# Three Helices on a Greasy Groove with Charged Edges

## The surface to be covered

The chemical problem here was a mixed one. The target offered greasy and aromatic side chains, among them Val7, Phe43, Leu66, Phe70 and Trp73, but ringed them with charge: Asp15, Glu42 and Glu45 on one side, Arg63 and Arg74 on another. A binder had to cover the grease without leaving the charges badly matched.

The target was a Zf-HC2 domain-containing protein from the Terrabacteria group.

Target sequence: MSCQEVVELLSAYLDGELDPFTLERVEAHLAGCDGCTMVLEEFRETIRLSGGLTVEQVDETQRRTLLEAFRNWRAGS

The binder was a small three-helix protein of 69 residues. Helices 1 and 2 supplied most of the greasy contacts, and helix 3 ran near the target's Glu45 and Leu49.

Starting binder sequence: QNRRELERVAKEIAVDIVERELSRLAEAAGGEARETIELLIEFFKSRAEPIAESTGDVREILKEILSLL

Structure prediction before any mutation:
């Protein structure tokens, strides 16, 4: 499998959605490829960061702060 | 074989991961929280939109936006 093919499968890999044949080949590639292993760890961290957000952090005050920041970003782009 | 191509593909997938994870939270939260999380997704995607040769890190963009909360 190519590195690009493996990277394109890593999201499904993390979700446990790969069939056993594909899973074995992806894991074999990861065992021999530092580049794809680094990408996997980056995806794991991305999931962790996104999962750290709680409903309590997105109250009305935070909505206003976020909206203002987005408007400023769009105006300055 | 091009490391830049691999990094570009990885960045696009990472953006999709963020959108997917935050969309799950928005659906679970409902109400005004849902609308706020959808705004966060829109802002994140605007910041993360393709930068042709950007070395920008999706994780750093996400951390920056989350720090506003």
């Amino acid at each position: 499998m190519s590195c690009q093919e493996v990277v394109e499968l890593l999201s499904a890999y993390l979700d446990g959605e790969l069939d056993p044949f594909t899973l074995e080949r992806v894991e074999a590639h990861l065992a021999g490829c530092d580049g794809c292993t680094m990408v996997l760890e980056e995806f794991r961290e991305t999931i962790r960061l996104s999962g750290g957000l709680t409903v309590e952090q997105v109250d009305e005050t935070q909505r206003r702060t976020l909206l203002e920041a987005f408007r400023n970003w769009r105006a300055g782009s | 074989q091009n490391r830049r191509e691999l990094e570009r593909v990885a960045k696009e997938i990472a953006v999709d991961i963020v959108e997917r994870e935050l969309s799950r939270l928005a659906e679970a939260a409902g109400g005004e929280a849902r609308e706020t999380i959808e705004l966060l997704i829109e802002f994140f995607k605007s910041r993360a939109e393709p930068i042709a040769e950007s070395t920008g890190d999706v994780r750093e963009i996400l951390k920056e936006i989350l720090s506003l909360l």

Structures and outcomes alike were computed, not measured. When I call a mutant stronger or weaker, I am reporting how a structure prediction model rated its interface. Each mutant was compared with the parent, the best design up to that point.

## Helix 2 and the aromatic patch

The first mutant carried two swaps on helix 2, Leu40Met and Glu42Gln. It was expected to be a weaker binder, so the parent stayed. Leu40 had rested against the target's Leu66; Met40 kept that contact and added Leu53. The binder's Glu42 had lain along the target's Phe70, whereas Gln42 held no steady contact. That loss may have contributed, though the two swaps were never separated.

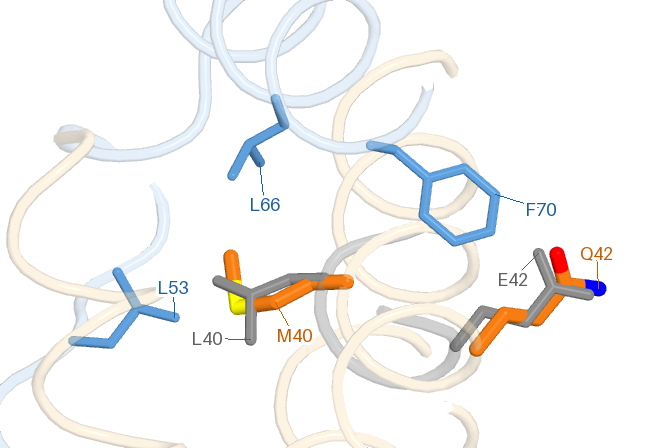
Leu40Met and Glu42Gln, with the old side chains in gray, the new ones in orange and the target's Leu53, Leu66 and Phe70 in blue. Each close-up shows one of several predicted models, with close polar atoms joined by dashes; a bond that most other predictions lack is treated as absent in the text.

The next mutant paired Arg20Tyr on helix 1 with Phe43Met on helix 2. The modelled interface deteriorated, and the parent was kept. Arg20 had hydrogen-bonded to the target's Ser11 and formed a salt bridge with Asp15; Tyr20 made no steady contact. A likely cost was the lost positive charge opposite Asp15. The binder's Phe43 had sat among the target's Leu66, Ala69, Phe70 and Trp73, and Met43 kept all but Ala69. Either swap could have done the harm.

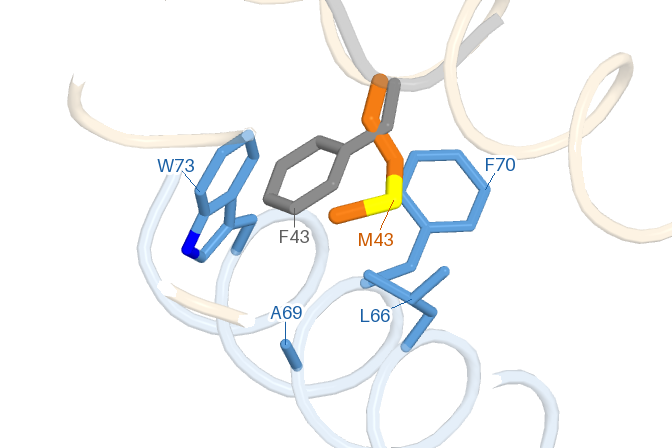
Phe43Met beside the target's Leu66, Ala69, Phe70 and Trp73.

Then came Val18Ile on helix 1 with Thr36Val on helix 2. This mutant was predicted to diminish binding greatly, and the parent remained. Locally, that was puzzling. Ile18 settled against the target's Thr46, which Val18 had only brushed. Val36 held on to Val58 and Arg63 and gained Leu66. Elsewhere, the binder's Glu42 and Ser46 drew away from Phe70, and its Phe43 lost Ala69. Those losses pointed the right way, but the contacts did not explain so large a drop.

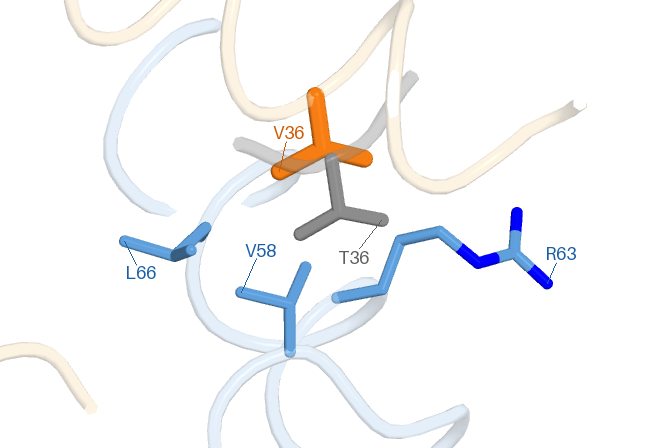
Thr36Val beside the target's Val58, Arg63 and Leu66.

## The leucine contacts and helix 3

Leu25Val, at the end of helix 1, was combined with Leu66Pro on helix 3. The result was expected to be a far weaker binder, and the parent stood. Leu25 had pressed on the target's Leu53, while Val25 made only light contact with Leu53, Thr54 and Val55. The shorter side chain probably filled this spot less well. The binder's Leu66 had grazed Leu49 and Leu53, and Pro66 touched nothing steadily. Their separate shares were unknown.

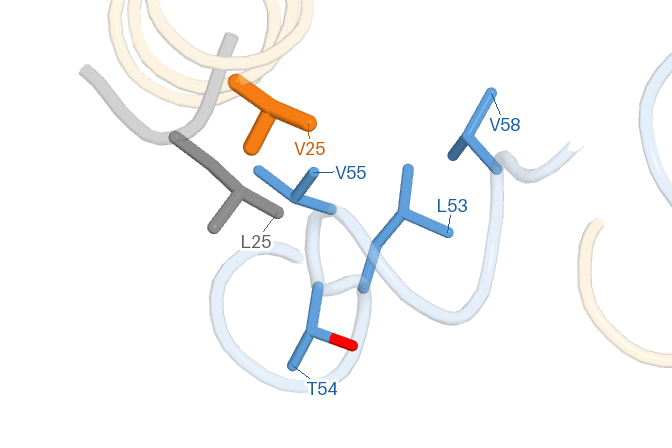
Leu25Val beside the target's Leu53, Thr54, Val55 and Val58.

A triple mutant followed: Ile17Gln on helix 1, Phe43Pro on helix 2 and Arg59Leu on helix 3. The modelled interface deteriorated badly, so the parent was unchanged. No trustworthy arrangement emerged, which left only the old contacts to discuss. Ile17 had covered the target's Phe43, Thr46 and Ile47; the binder's Phe43 had filled the aromatic patch; Arg59 had lain along Glu42, Glu45 and Leu49, with a salt bridge to Glu45. Putting polar Gln17 in a mainly greasy setting was one plausible cost among the three.

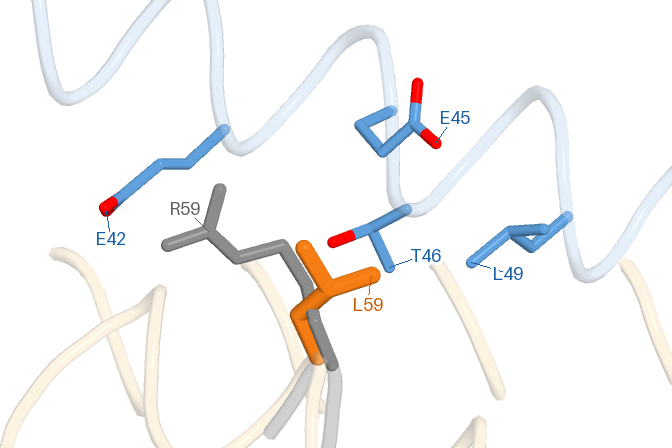
Arg59Leu beside the target's Glu42, Glu45, Thr46 and Leu49.

Another triple mutant joined Glu42Leu and Arg47Asn on helix 2 to Leu68Val on helix 3. It was predicted to diminish binding, and the parent was retained. Asn47 still touched the target's Trp73, as Arg47 had. Val68 lay against Thr65, where Leu68 had only skimmed several residues. Leu42, however, lost the contact with Phe70, just as Gln42 had. That shared loss may have mattered, but so might the shifts nearby: the binder's Phe43 lost Ala69, and Ser46 lost Phe70.

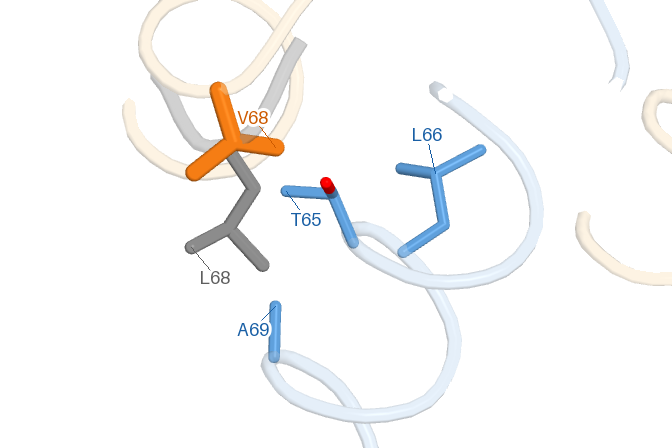
Leu68Val beside the target's Thr65, Leu66 and Ala69.

## Helix 1 and the far end of helix 2

Two swaps on helix 1 came next, Leu6Tyr and Ile17Val. This mutant was expected to be a much weaker binder, and the parent stayed in place. Yet Tyr6 looked busy. It kept the target's Cys3 and Val7, reached Gly35, Cys36 and Val39, and its side chain hydrogen-bonded to the backbone of Gly35 and Cys36. Val17 kept only Ile47, giving up Phe43 and Thr46. The smaller side chain may have left the target's Phe43 less well covered. Whatever the cause, Tyr6's extra contacts did not rescue the pair.

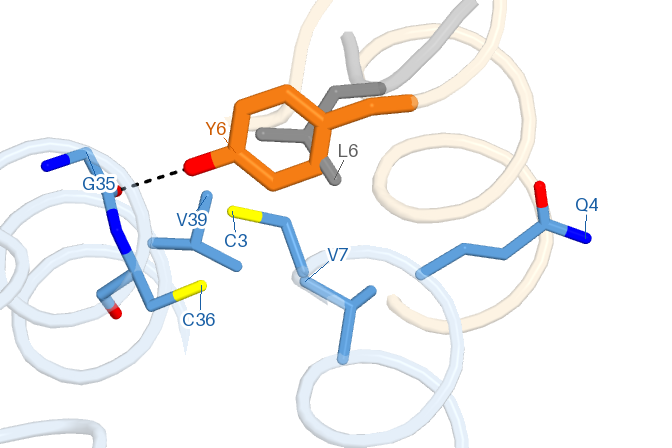
Leu6Tyr beside the target's Cys3, Gln4, Val7, Gly35, Cys36 and Val39.

Glu21Ala on helix 1, Phe43Tyr on helix 2 and Leu68Thr on helix 3 were tried together. Binding was predicted to fall sharply, and the parent was not replaced. The model gave no placement firm enough to read new contacts from. Before the swaps, Glu21 had leaned on the target's Ser50, the binder's Phe43 had filled the aromatic patch, and Leu68 had made light contacts. Tyr43 would have brought a polar hydroxyl to a largely greasy patch, a possible cost that this mutant could not isolate.

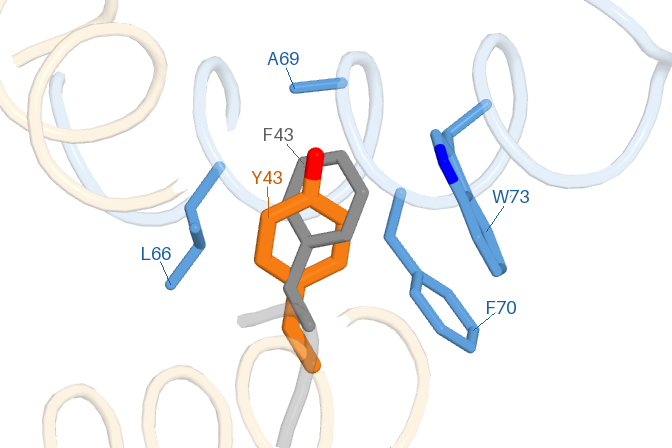
Phe43Tyr beside the target's Leu66, Ala69, Phe70 and Trp73.

The next mutant carried Glu32Ser and Pro50Arg, at opposite ends of helix 2. It was predicted to boost binding and became the new parent. Glu32 had stood near the target's Glu60, like charge facing like; Ser32 had no steady contact. Pro50 had touched nothing steadily, while Arg50 lay against Trp73 and hydrogen-bonded to Ser77. The new contacts at position 50 probably helped, although relief of the charge clash could have contributed too.

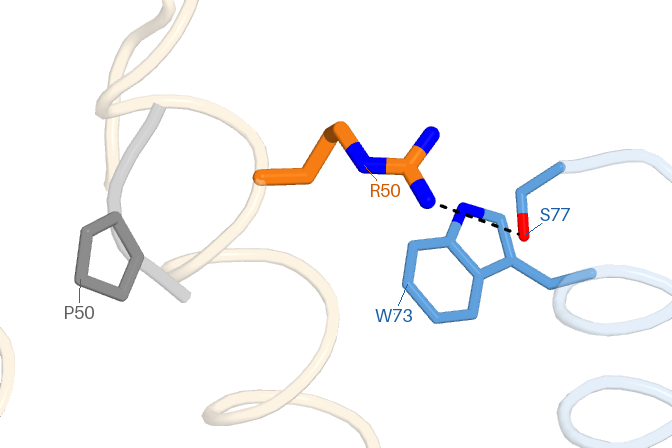
Pro50Arg beside the target's Trp73 and Ser77, with the old binder laid onto the new pose.

## The middle of helix 2 and its neighbours

On this new parent, Phe43Met was combined with Lys63Val and Leu68Met on helix 3. The modelled interface deteriorated severely, and the parent was kept. Met43 gained the target's Leu66 but lost Trp73. Lys63 had formed a salt bridge with Glu45 and rested on Leu49; Val63 kept only Leu49. Losing that positive charge near Glu45 was a reasonable suspect. Met68 did gain Ala69, so not every local change was a loss.

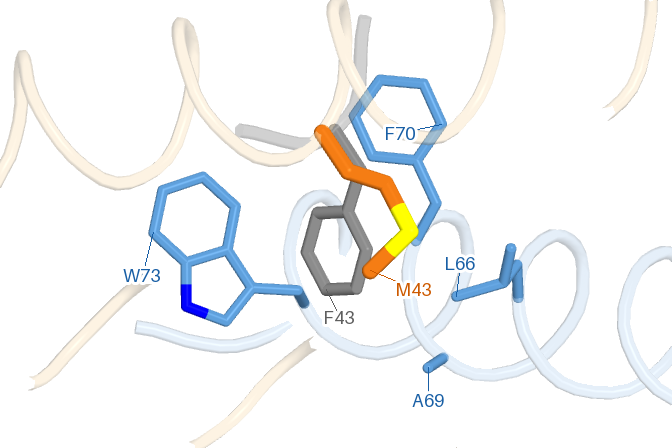
Phe43Met, from the mutant with Lys63Val and Leu68Met, beside the target's Leu66, Ala69, Phe70 and Trp73.

Ala33Gln and Phe43Met, both on helix 2, made up the following mutant. It was expected to be a weaker binder, and the parent carried on. Gln33 looked useful: its side chain hydrogen-bonded to the backbone of the target's Val55 and lay against Val55 and Val58, which Ala33 had only brushed. Met43 touched Leu66, Phe70 and Trp73 but lost Ala69. Met's lack of an aromatic ring may have suited this patch less well, though the pair did not prove it.

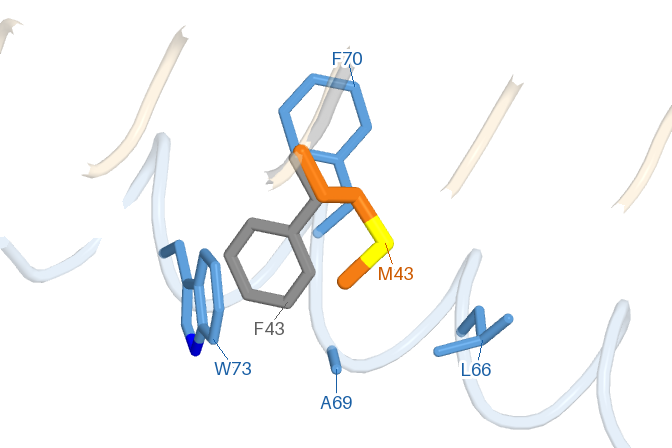
Phe43Met, from the mutant with Ala33Gln, beside the target's Leu66, Ala69, Phe70 and Trp73.

Phe43Met then appeared with Ile51Glu, farther along helix 2. Predicted binding was essentially unchanged, so the parent was not replaced. Met43 kept Ala69 and Phe70 but lost Trp73. Glu51 now hydrogen-bonded to Trp73, where Ile51 had made no steady contact. A gain at one position may have offset a loss at the other, but the pair could not show that.

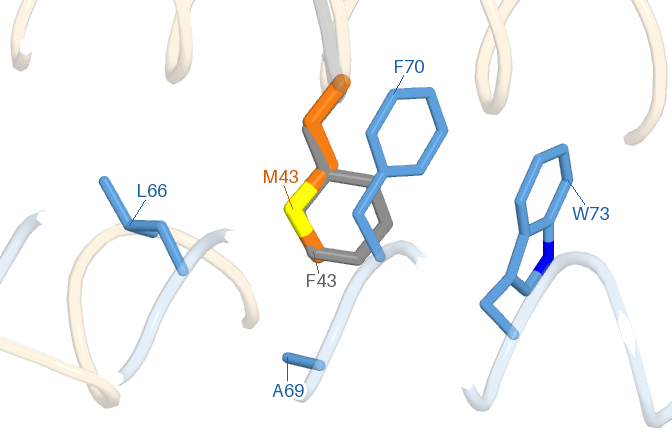
Phe43Met, from the mutant with Ile51Glu, beside the target's Leu66, Ala69, Phe70 and Trp73.

Leu22Asn on helix 1 was joined by Ala33Val and Arg50Pro on helix 2. The mutant was predicted to bind far more weakly, and the parent held its place. Its modelled placement was too uncertain to interpret. In the parent, Leu22 had touched the target's Ser50, Ala33 had brushed Val55 and Val58, and Arg50 had engaged Trp73 and Ser77. Pro50 lacked Arg's long, charged side chain, so losing those last contacts was a plausible part of the damage.

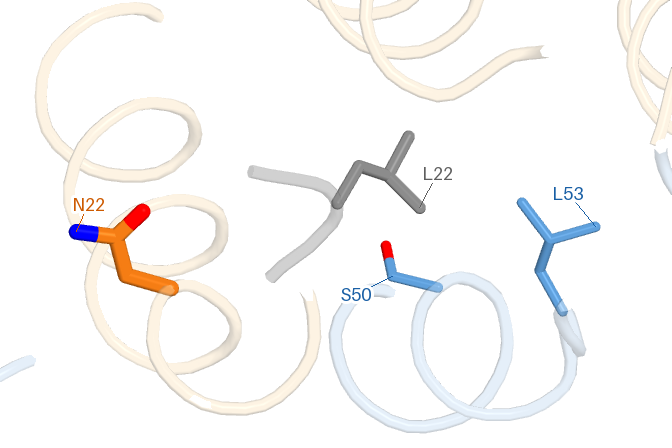
Leu22Asn beside the target's Ser50 and Leu53, with the mutant laid onto the earlier design's pose.

Three swaps on helix 2 followed: Thr36Gln, Phe43Trp and Arg47Leu. A large loss of binding was predicted, leaving the parent as it was. Again the new contacts could not be read with confidence. Thr36 had rested on the target's Val58 and Arg63, the binder's Phe43 on Ala69, Phe70 and Trp73, and Arg47 on Trp73. Trp43 may have been too bulky for its place, but the other swaps were equally open to blame.

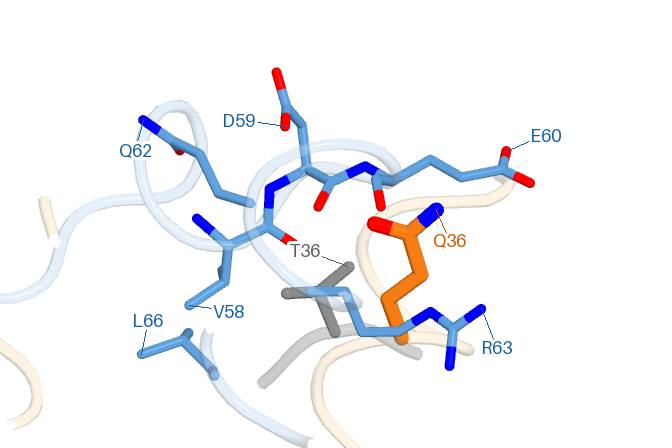
Thr36Gln beside the target's Val58, Asp59, Glu60, Gln62, Arg63 and Leu66.

## Helix 3 beside the acidic residues

The next mutant spanned all three helices: Val18Ala, Ala33Gln and Arg59Val. The modelled interface improved, and all three swaps passed into the new parent. Ala18 kept the same light touch on the target's Thr46 and Ser50. Gln33's side chain hydrogen-bonded to the backbone of Val55 and Val58, a polar match that probably helped. Val59 gave up Arg59's salt bridges with Glu42 and Glu45 and its contact with Leu49, yet still lay against both acids. Nearby, the backbone of the binder's Gly56 hydrogen-bonded to the target's Glu42. No single swap could claim the gain.

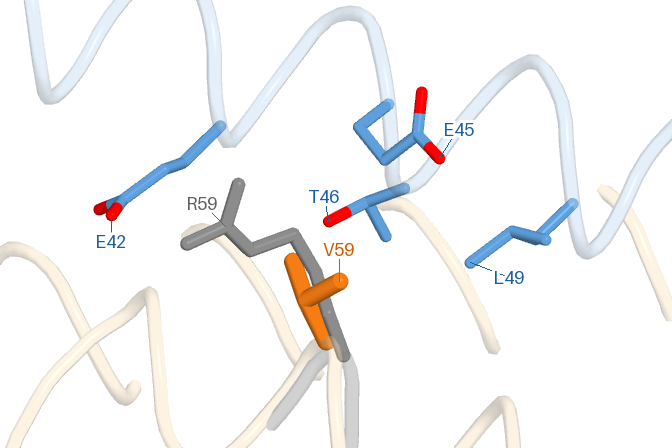
Arg59Val beside the target's Glu42, Glu45, Thr46 and Leu49.

Ile51Glu on helix 2 was then paired with Thr55Ser on helix 3. This mutant was expected to be a stronger binder and replaced the parent. Glu51 hydrogen-bonded to the target's Trp73, which Ile51 had only grazed; that polar contact was a likely contributor. Ser55 kept Thr55's hydrogen bond to the target's Glu42 and its contact with Phe43, though it no longer lay against Glu42. There were losses too, including the salt bridge between the binder's Glu35 and the target's Arg63. The separate effect of each swap remained unknown.

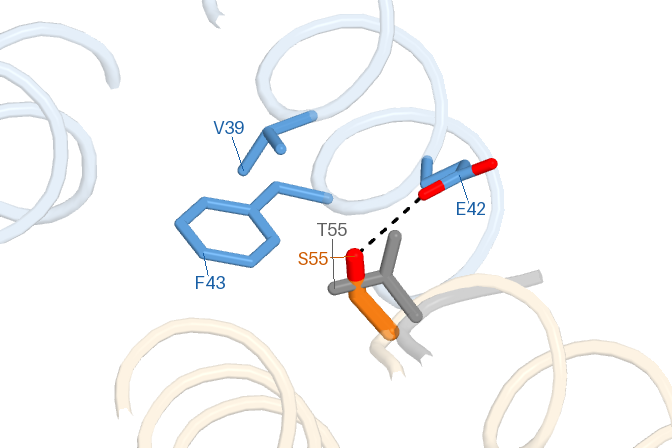
Thr55Ser beside the target's Val39, Glu42 and Phe43.

That last mutant was the overall best, with a predicted interface far stronger than the start's. It carried Val18Ala, Glu32Ser, Ala33Gln, Pro50Arg, Ile51Glu, Thr55Ser and Arg59Val.

Final binder sequence: QNRRELERVAKEIAVDIAERELSRLAEAAGGSQRETIELLIEFFKSRAEREAESSGDVVEILKEILSLL

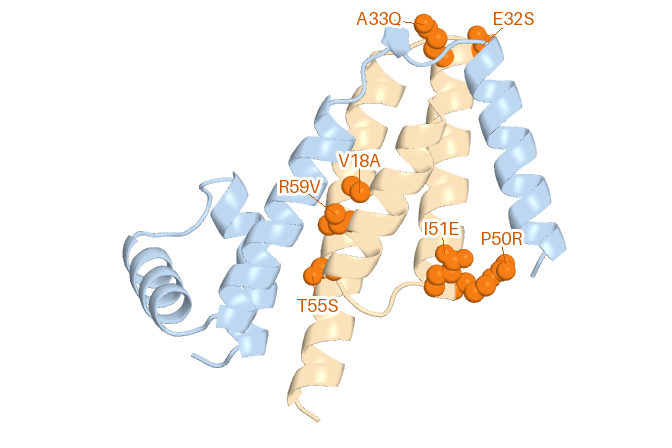
The whole final complex, with the target in pale blue, the binder in pale orange and the side chains that differ from the start as orange spheres.

## What this target wants from a binder

The predictions favored a greasy core with selective polar contacts around it. On helix 1, Leu6, Ile17 and Leu25 covered the target's Val7, Phe43 and Leu53 regions; mutants that altered them scored worse, always with other swaps present. Arg20 suited Asp15, and the one mutant that removed it was weaker.

On helix 2, Phe43 was the safest choice for the patch of Ala69, Phe70 and Trp73. Met, Tyr, Trp and Pro never appeared in an improved mutant, though none was tested alone. Keeping Glu42 also looked prudent: both replacements lost Phe70, and in the final model Glu42 formed a salt bridge with the target's Arg74.

Around that core, the predictions favored Gln33 for the exposed backbone at Val55, Arg50 for Trp73 and Ser77, and Glu51 for Trp73. Gln33 and Glu51 also appeared in mutants that did not improve, each alongside Phe43Met, so their support was good but not clean.

Near the target's Glu42 and Glu45, positive charge was not a simple rule. Lys63Val belonged to a much weaker mutant, yet Arg59Val belonged to a stronger one. Small Ser55 kept a useful hydrogen bond to the target's Glu42. The features to avoid were a negative charge near Glu60, polar swaps in the greasy core, and Pro at positions 43, 50 or 66, with the caution that most of these lessons came from swaps made together.